# Antibody variants against a Bacteroidota HMA domain-containing protein

A tyrosine in a helix at the very end of the target chain is the landmark of this binding site. Nearby lies a stretch of strand and loop in which glutamates are interspersed with small nonpolar residues. The target is an HMA domain-containing protein from Bacteroidota, and the binder was an antibody Fv. All structures and binding effects described here, however plausible, were computed rather than measured.

Target sequence: MTLRIKIKNCTDCKMSITKEPEAVEAFINSKEKIEVETNDQEDNISINIGKNEDGTIYVQIWDALKTEYVIYKDGKNLFEEYL

Starting design: VH: QVQLVQSGAEVKKPGASVKVSCKAFGYTFTRVAMHWVRQAPGQGLEWVGWIFPGSGSTNYAQKFQGRVTMTRDTSISTAYMELSRLRSDDTAVYYCARFNKLKGNTFIWGQGTMVTVSS VL: DIQMTQSPSSVSASVGDRVTIACRASESVTRYLNWYQQRPGKAPQLLIYAASSLQSGVPSRFSGSGSGTDFTLTINSLQPEDFATYYCQQTGSGGSTFGGGTKLEIK

A model of the two together, with the target as the first chain:
């Protein structure tokens, strides 16, 4: 079973995306979107949303189970070079 | 290949501050958190905190909250750790490190910076 | 901060003995748990990563097990070079915290 979660930056500013536990970060521009994908039958994807000090939004994505998940932007692994 | 190169040893008096630098090579500096760890002579390893160089967001270990400041200069791919109000028990080797996902989030370590605090 | 509790803080053993060292996390770190060996006067060396994977060059008498919050390092048939301090390290949550260490001494 494949679970997909779509997240779109509807703010007027760039948005930071953090993938844990790898501790990697990327930014997406206004109106850009990402897709979080996992094949784990016992999915436990958590999404923490908050504000950076400059007022921009961060989205921290977390899997508390022992499963691999991938974050795509425009069909490509957003963090491929840091796997 | 990834490499982290730290500034040289420091000798400080109690009450002073120290700022250690860590220059990153071989990867996109703004995409990966930089961690700081220390080890006092004869003591265990202590995590000090991390910084995300892109956003500037930081997370400090509770023990160091209020005395440590982590910053970076993205134009030279360099992270900094500043520890203030130094005490003799802050004498330690200070390391920068980043995760290597390929080996289960193991650290890639800098060479370490000895900071000696003595009267 | 995730608290990492190692036990025992020290252990005395003889060459040939089997020793186990425990590490407990205050919340789940899944399998993101490393073990280090530090001999006196030397830098720590990675032994085990991802709870149970041996680092290259580490003898098979070392093994790691566990997931979530409870982890164990086992050394089968102790050798003279194994008398050192051992640390666990979590890399699965928020930061990267270490256990307080276990000193393994020759009896």
């Amino acid at each position: 079973m494949t679970l997909r979660i779509k997240i779109k930056n509807c703010t007027d500013c760039k948005m930071s995306i953090t993938k844990e536990p790898e501790a990697v970060e990327a930014f997406i521009n206004s109106k850009e979107k990402i897709e979080v994908e996992t094949n784990d039958q016992e999915d436990n994807i958590s999404i923490n949303i908050g504000k950076n000090e400059d007022g921009t939004i961060y989205v921290q994505i977390w899997d508390a189970l022992k499963t691999e998940y991938v974050i795509y932007k425009d069909g490509k692994n957003l963090f491929e070079e840091y796997l | 290949q990834v490499q982290l190169v730290q500034s040289g040893a420091e000798v400080k008096k109690p009450g002073a501050s120290v700022k250690v630098s860590c220059k990153a090579f071989g990867y996109t500096f703004t995409r990966v958190a930089m961690h700081w760890v220390r080890q006092a002579p004869g003591q265990g390893l202590e995590w000090v905190g991390w910084i995300f160089p892109g956003s500037g967001s930081t997370n400090y270990a509770q023990k160091f909250q209020g005395r440590v400041t982590m910053t970076r200069d993205t134009s030279i791919s360099t992270a900094y750790m500043e520890l203030s109000r130094l005490r003799s028990d802050d004498t330690a080797v200070y390391y920068c490190a980043r995760f290597n996902k390929l080996k289960g989030n193991t650290f890639i370590w800098g060479q370490g910076t000895m900071v000696t605090v003595s009267s | 901060d995730i608290q990492m509790t190692q036990s025992p803080s020290s252990v005395s053993a003889s060459v040939g003995d089997r020793v186990t060292i425990a590490c407990r996390a205050s919340e789940s770190v899944t399998r993101y748990l490393n073990w280090y060996q530090q001999r006196p006067g030397k830098a720590p060396q990675l032994l085990i990563y991802a709870a149970s994977s041996l680092q290259s060059g580490v003898p098979s008498r070392f093994s790691g097990s566990g997931s979530g919050t409870d982890f164990t390092l086992t050394i089968n048939s102790l050798q003279p070079e194994d008398f050192a301090t051992y640390y666990c390290q979590q890399t699965g949550s928020g930061g990267s915290t270490f256990g307080g260490g276990t000193k393994l001494e020759i009896k």

Binder residues carry H: or L: for the heavy or light chain, and target residues have no prefix. Numbering runs sequentially along each chain. Each step altered the parent, meaning the best design up to that point.

## Step 1: H:A33F

H:A33 in CDR-H1, which shared a backbone hydrogen bond with A23, became phenylalanine. Relative to the parent, the change greatly weakened the predicted association. The variant could not be placed reliably on the target. With the two backbones so close, there was probably no room for a ring.

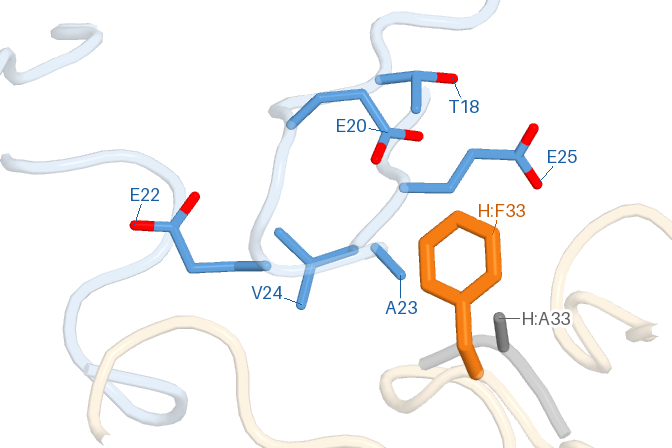
H:A33F laid onto the parent's pose, with the old side chain gray, the new one orange, and target residues including A23, V24 and E25 blue. Here and below, any dashes link polar atoms that lie close in one sampled model; some don't hold up in repeat predictions, and the text doesn't count them.

## Step 2: L:G92V

L:G92 in CDR-L3, which grazed P21 and W62, became valine. This change was predicted to disfavor binding, and no dependable binding geometry emerged. The loop may need glycine's small size or backbone freedom here.

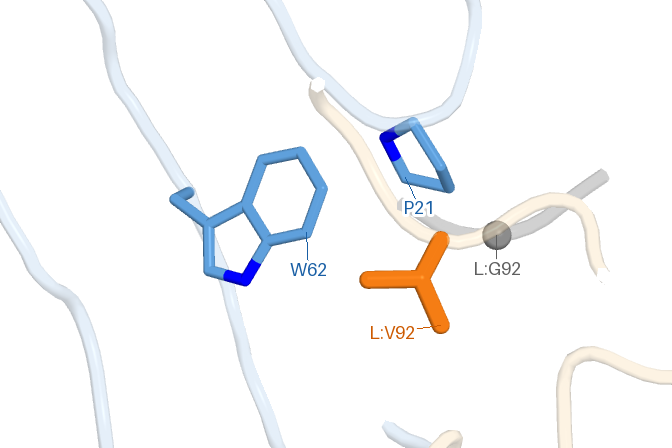
L:G92V laid onto the parent's pose, beside P21 and W62.

## Step 3: H:F52L

Leucine replaced H:F52 in CDR-H2, whose ring lay against T18, A23, V24 and E25. The prediction was enhanced binding, and this variant became the parent. Leucine touched only A23 and E25, while H:F99 lost its contact with A23 and H:N105 its hydrogen bond to the P21 backbone. These losses do not explain the gain, but a flexible aliphatic side chain may fit the strand more easily than a rigid ring.

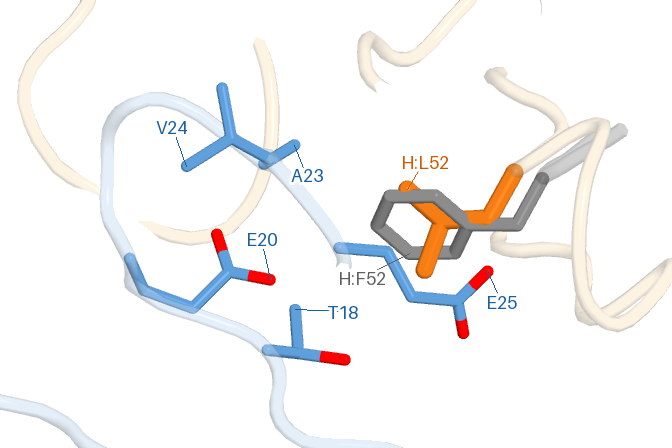
H:F52L beside T18, A23, V24 and E25.

## Step 4: H:R31I and L:G94R

Isoleucine replaced H:R31 in CDR-H1, which hydrogen-bonded to the backbones of E25 and L78, and arginine replaced L:G94 in CDR-L3, which brushed W62. Together they strengthened the modelled association relative to the parent, and both were carried forward.

H:I31 kept the backbone bond to E25 and packed against F79, E81 and Y82. L:R94 lay along E20, Q60 and W62, forming a salt bridge with E20. Nonpolar packing and charge pairing could each have helped, but neither change was tested alone.

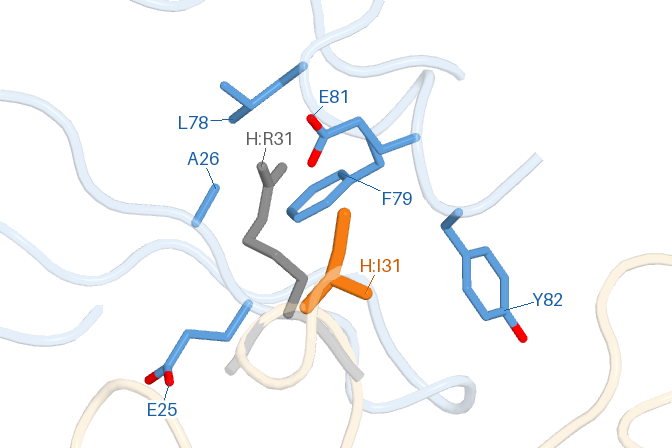
H:R31I among E25, L78, F79, E81 and Y82.

## Step 5: H:V32G and L:T30R

H:V32 in CDR-H1, resting on V24 and Y82, became glycine, while L:T30 in CDR-L1, resting on L65, became arginine. The pair was computed to disfavor binding and was dropped. Arginine kept the L65 contact and added a salt bridge to D63, but glycine scarcely reached the target, and H:K101 lost its packing against Y82 and L83. The lost packing may have outweighed the new charge pair.

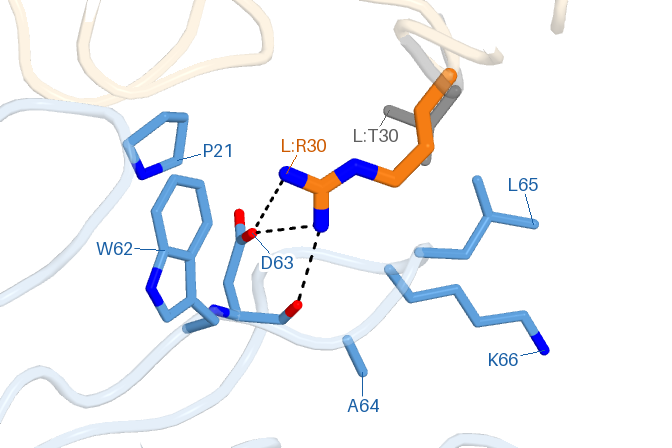
L:T30R near D63, A64, L65 and K66.

## Step 6: L:T30Y and L:S93H

Tyrosine replaced L:T30 beside L65, and histidine replaced L:S93 in CDR-L3, which skimmed P21 and W62. Predicted binding was essentially unchanged, so the parent stayed. Tyrosine covered A64 as well as L65, and histidine only brushed P21. The added contact was perhaps too peripheral to matter, although opposing effects could have cancelled.

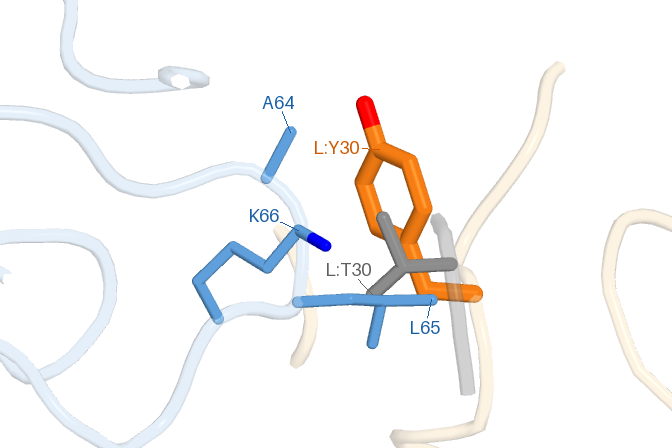
L:T30Y beside A64, L65 and K66.

## Step 7: H:V32G

H:V32, packed against V24 and Y82, was now changed to glycine alone. Compared with the parent, the predicted association was much weaker. Glycine made only glancing contact with A23 and V24, and contacts from H:S55, H:F99 and L:R94 were also lost. Valine probably filled a nonpolar space between the target's strand and helix. The milder loss in step 5 suggests that L:T30R had partly compensated.

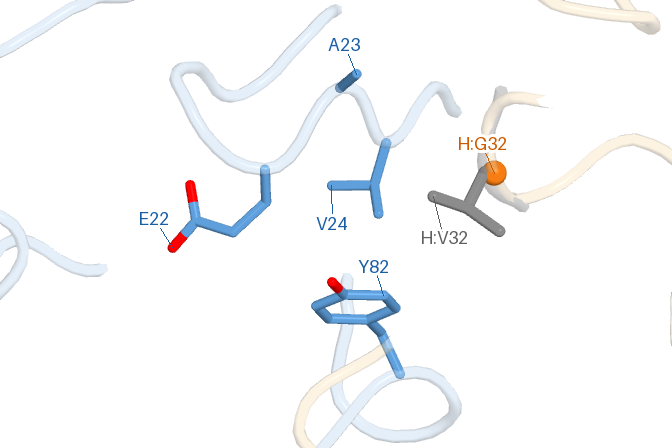
H:V32G with A23, V24 and Y82.

## Step 8: H:I31M and H:L52W

Methionine replaced H:I31, which bonded to the E25 backbone and touched F79, E81 and Y82, while tryptophan replaced H:L52 over A23 and E25. The combination was predicted to disfavor binding strongly, and it yielded no trustworthy model of the complex. Crowding by tryptophan is plausible, but the two changes cannot be separated.

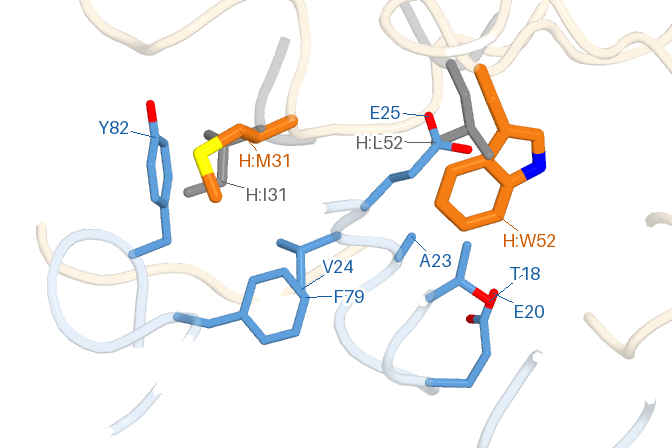
H:I31M and H:L52W with A23, E25, F79 and Y82.

## Step 9: H:T30Y and L:R94K

H:T30 in CDR-H1, at the fringe of E25, became tyrosine. L:R94, salt-bridged to E20 and lying against Q60 and W62, became lysine. The prediction was reduced binding. Tyrosine gained no real contact, and lysine merely grazed W62. Lysine keeps the charge but lacks arginine's reach and flat guanidinium group, which may have mattered, although a cost from tyrosine cannot be excluded.

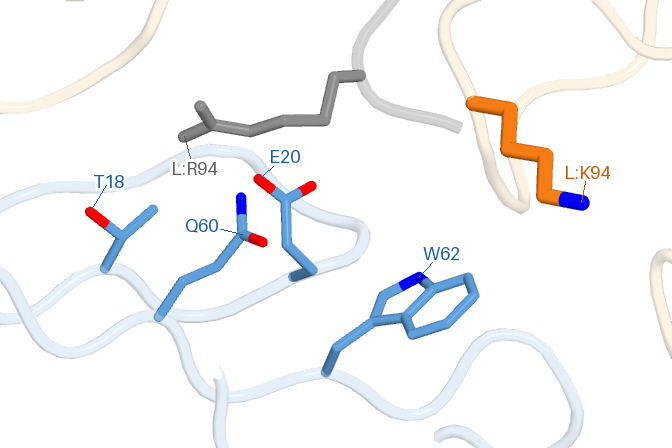
L:R94K near E20, Q60 and W62.

## Step 10: H:K101L

H:K101 in CDR-H3 lay against Y82 and L83 and hydrogen-bonded to the L83 backbone. Changing it to leucine weakened the computed association relative to the parent. Leucine touched E22, V24 and Y82 but no longer held L83. Lysine probably suits this acidic neighborhood because it combines a nonpolar stem with a positive, hydrogen-bonding tip.

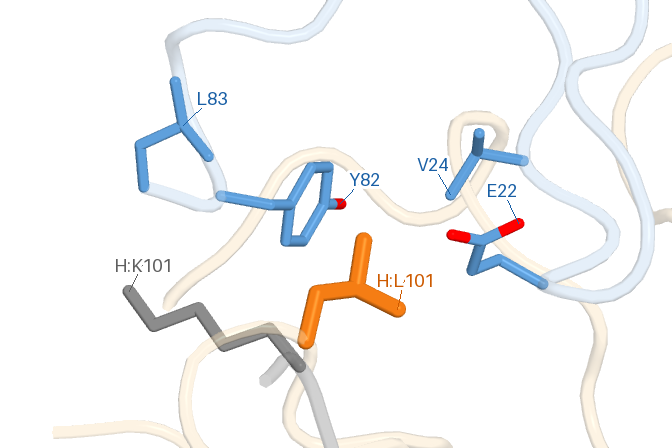
H:K101L among E22, V24, Y82 and L83.

## Step 11: H:A33V

Valine replaced H:A33, the backbone partner of A23. This change was predicted to disfavor binding by a wide margin. The hydrogen bond survived, valine packed against A23, and H:R98 and H:K101 gained contacts with Y82, so the contacts do not account for the loss. Taken with H:A33F, the result suggests that side chains larger than alanine strain this close approach.

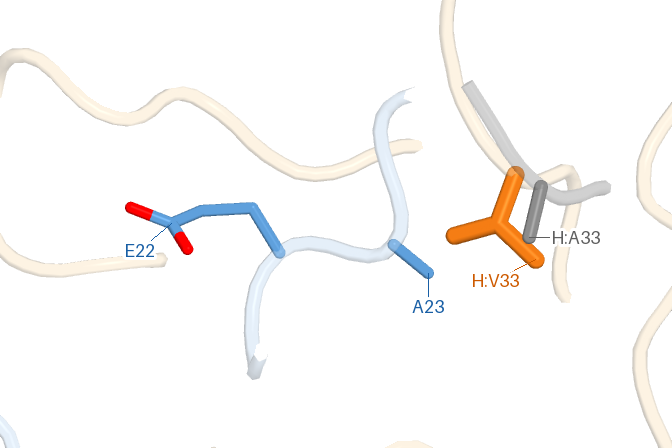
H:A33V beside E22 and A23.

## Step 12: H:L52H

H:L52, seated on A23 and E25, became histidine. Predicted binding fell sharply, and the variant's position on the target was uncertain. A polar ring may be costly to bury against A23.

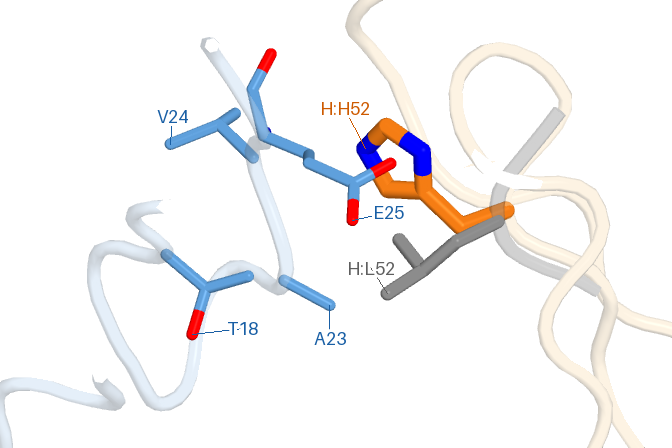
H:L52H laid onto the parent's pose, near T18, A23, V24 and E25.

## Step 13: H:L52Y

The same leucine over A23 and E25 was changed to tyrosine. Relative to the parent, this weakened the modelled association. Tyrosine regained the broad footprint of the original phenylalanine and hydrogen-bonded to E20, but L:R94 lost its salt bridge to E20 and H:V32 its contact with V24. The ring seems to have made its contacts at the expense of other binder residues.

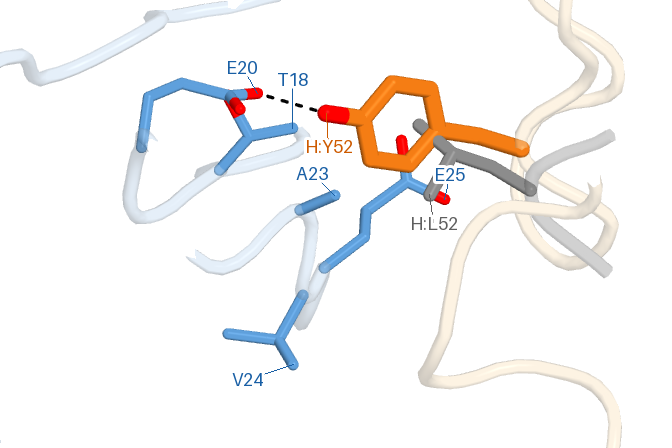
H:L52Y with T18, E20, A23, V24 and E25.

## Step 14: H:G54E

H:G54 in CDR-H2, in light contact with E25 and F27, became glutamate. The change was computed to disfavor binding heavily. Glutamate packed against F27, while H:S55 lost its own contact there. Repulsion from E25 is a likely cause, and the loop may also need glycine to turn.

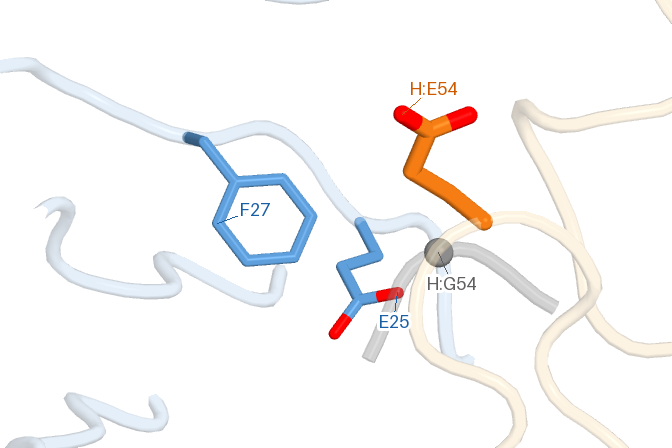
H:G54E beside E25 and F27.

## Step 15: H:S57R

Arginine replaced H:S57 in CDR-H2, which had no consistent contact with the target. The prediction was enhanced binding, and the variant became the parent. Arginine hydrogen-bonded to T18 and lay against Y58, probably spanning a gap that serine could not. H:K101 also gained a salt bridge with E22 and a backbone hydrogen bond to Y82, although L:R94 lost its E20 salt bridge and Q60 contact.

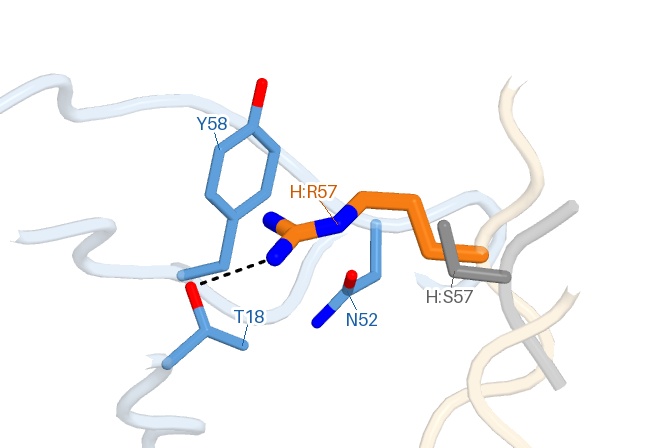
H:S57R near T18, N52 and Y58.

## Step 16: H:R57V

H:R57, engaged with T18 and Y58, became valine. The predicted association was weaker than the parent's, so arginine stayed. Valine only brushed N52, and the return of the salt bridge between L:R94 and E20 did not make up the difference. Like serine, valine was probably too short.

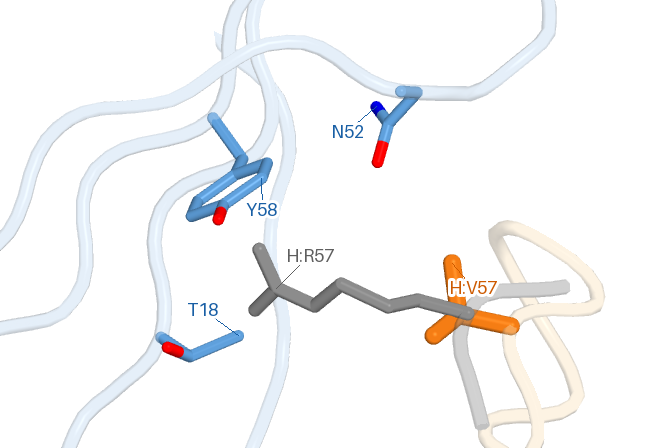
H:R57V near T18, N52 and Y58.

## The design with H:R31I, H:F52L, H:S57R and L:G94R

The variant from step 15 was the best overall. Its predicted binding was far better than that of the starting design, and its interface was modelled with confidence.

Final design: VH: QVQLVQSGAEVKKPGASVKVSCKAFGYTFTIVAMHWVRQAPGQGLEWVGWILPGSGRTNYAQKFQGRVTMTRDTSISTAYMELSRLRSDDTAVYYCARFNKLKGNTFIWGQGTMVTVSS VL: DIQMTQSPSSVSASVGDRVTIACRASESVTRYLNWYQQRPGKAPQLLIYAASSLQSGVPSRFSGSGSGTDFTLTINSLQPEDFATYYCQQTGSRGSTFGGGTKLEIK

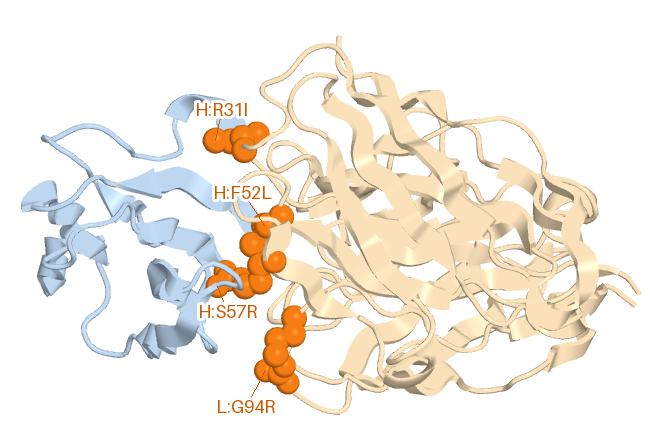
The whole final complex, with the target pale blue, the binder pale orange, and side chains that differ from the start as orange spheres.

The predictions favor a binder that holds the target's strand backbone to backbone, with H:31 bonded to E25 and H:33 to A23. Around these bonds they favor compact aliphatic side chains: alanine at H:33, valine at H:32 against V24 and Y82, and leucine at H:52 over A23 and E25. Isoleucine at H:31, also against Y82, was favored jointly with arginine at L:94, whose salt bridge did not persist in the final model.

Farther out, the predictions favor long, positive side chains that both pack and hydrogen-bond: arginine at H:57 for T18 and Y58, and lysine at H:101 for E22, Y82 and L83. Hydrogen bonds from H:T28 to E81, H:S55 to E25 and L:Y32 to T67 supported the modelled interface, though these positions were never varied.

The predictions argue against larger residues at H:33, rings at H:52, glycine at H:32, glutamate at H:54, valine at L:92, and nonpolar replacements at H:57 or H:101. Along the target's strand, a side chain that fitted appeared to be worth more than one that added contacts.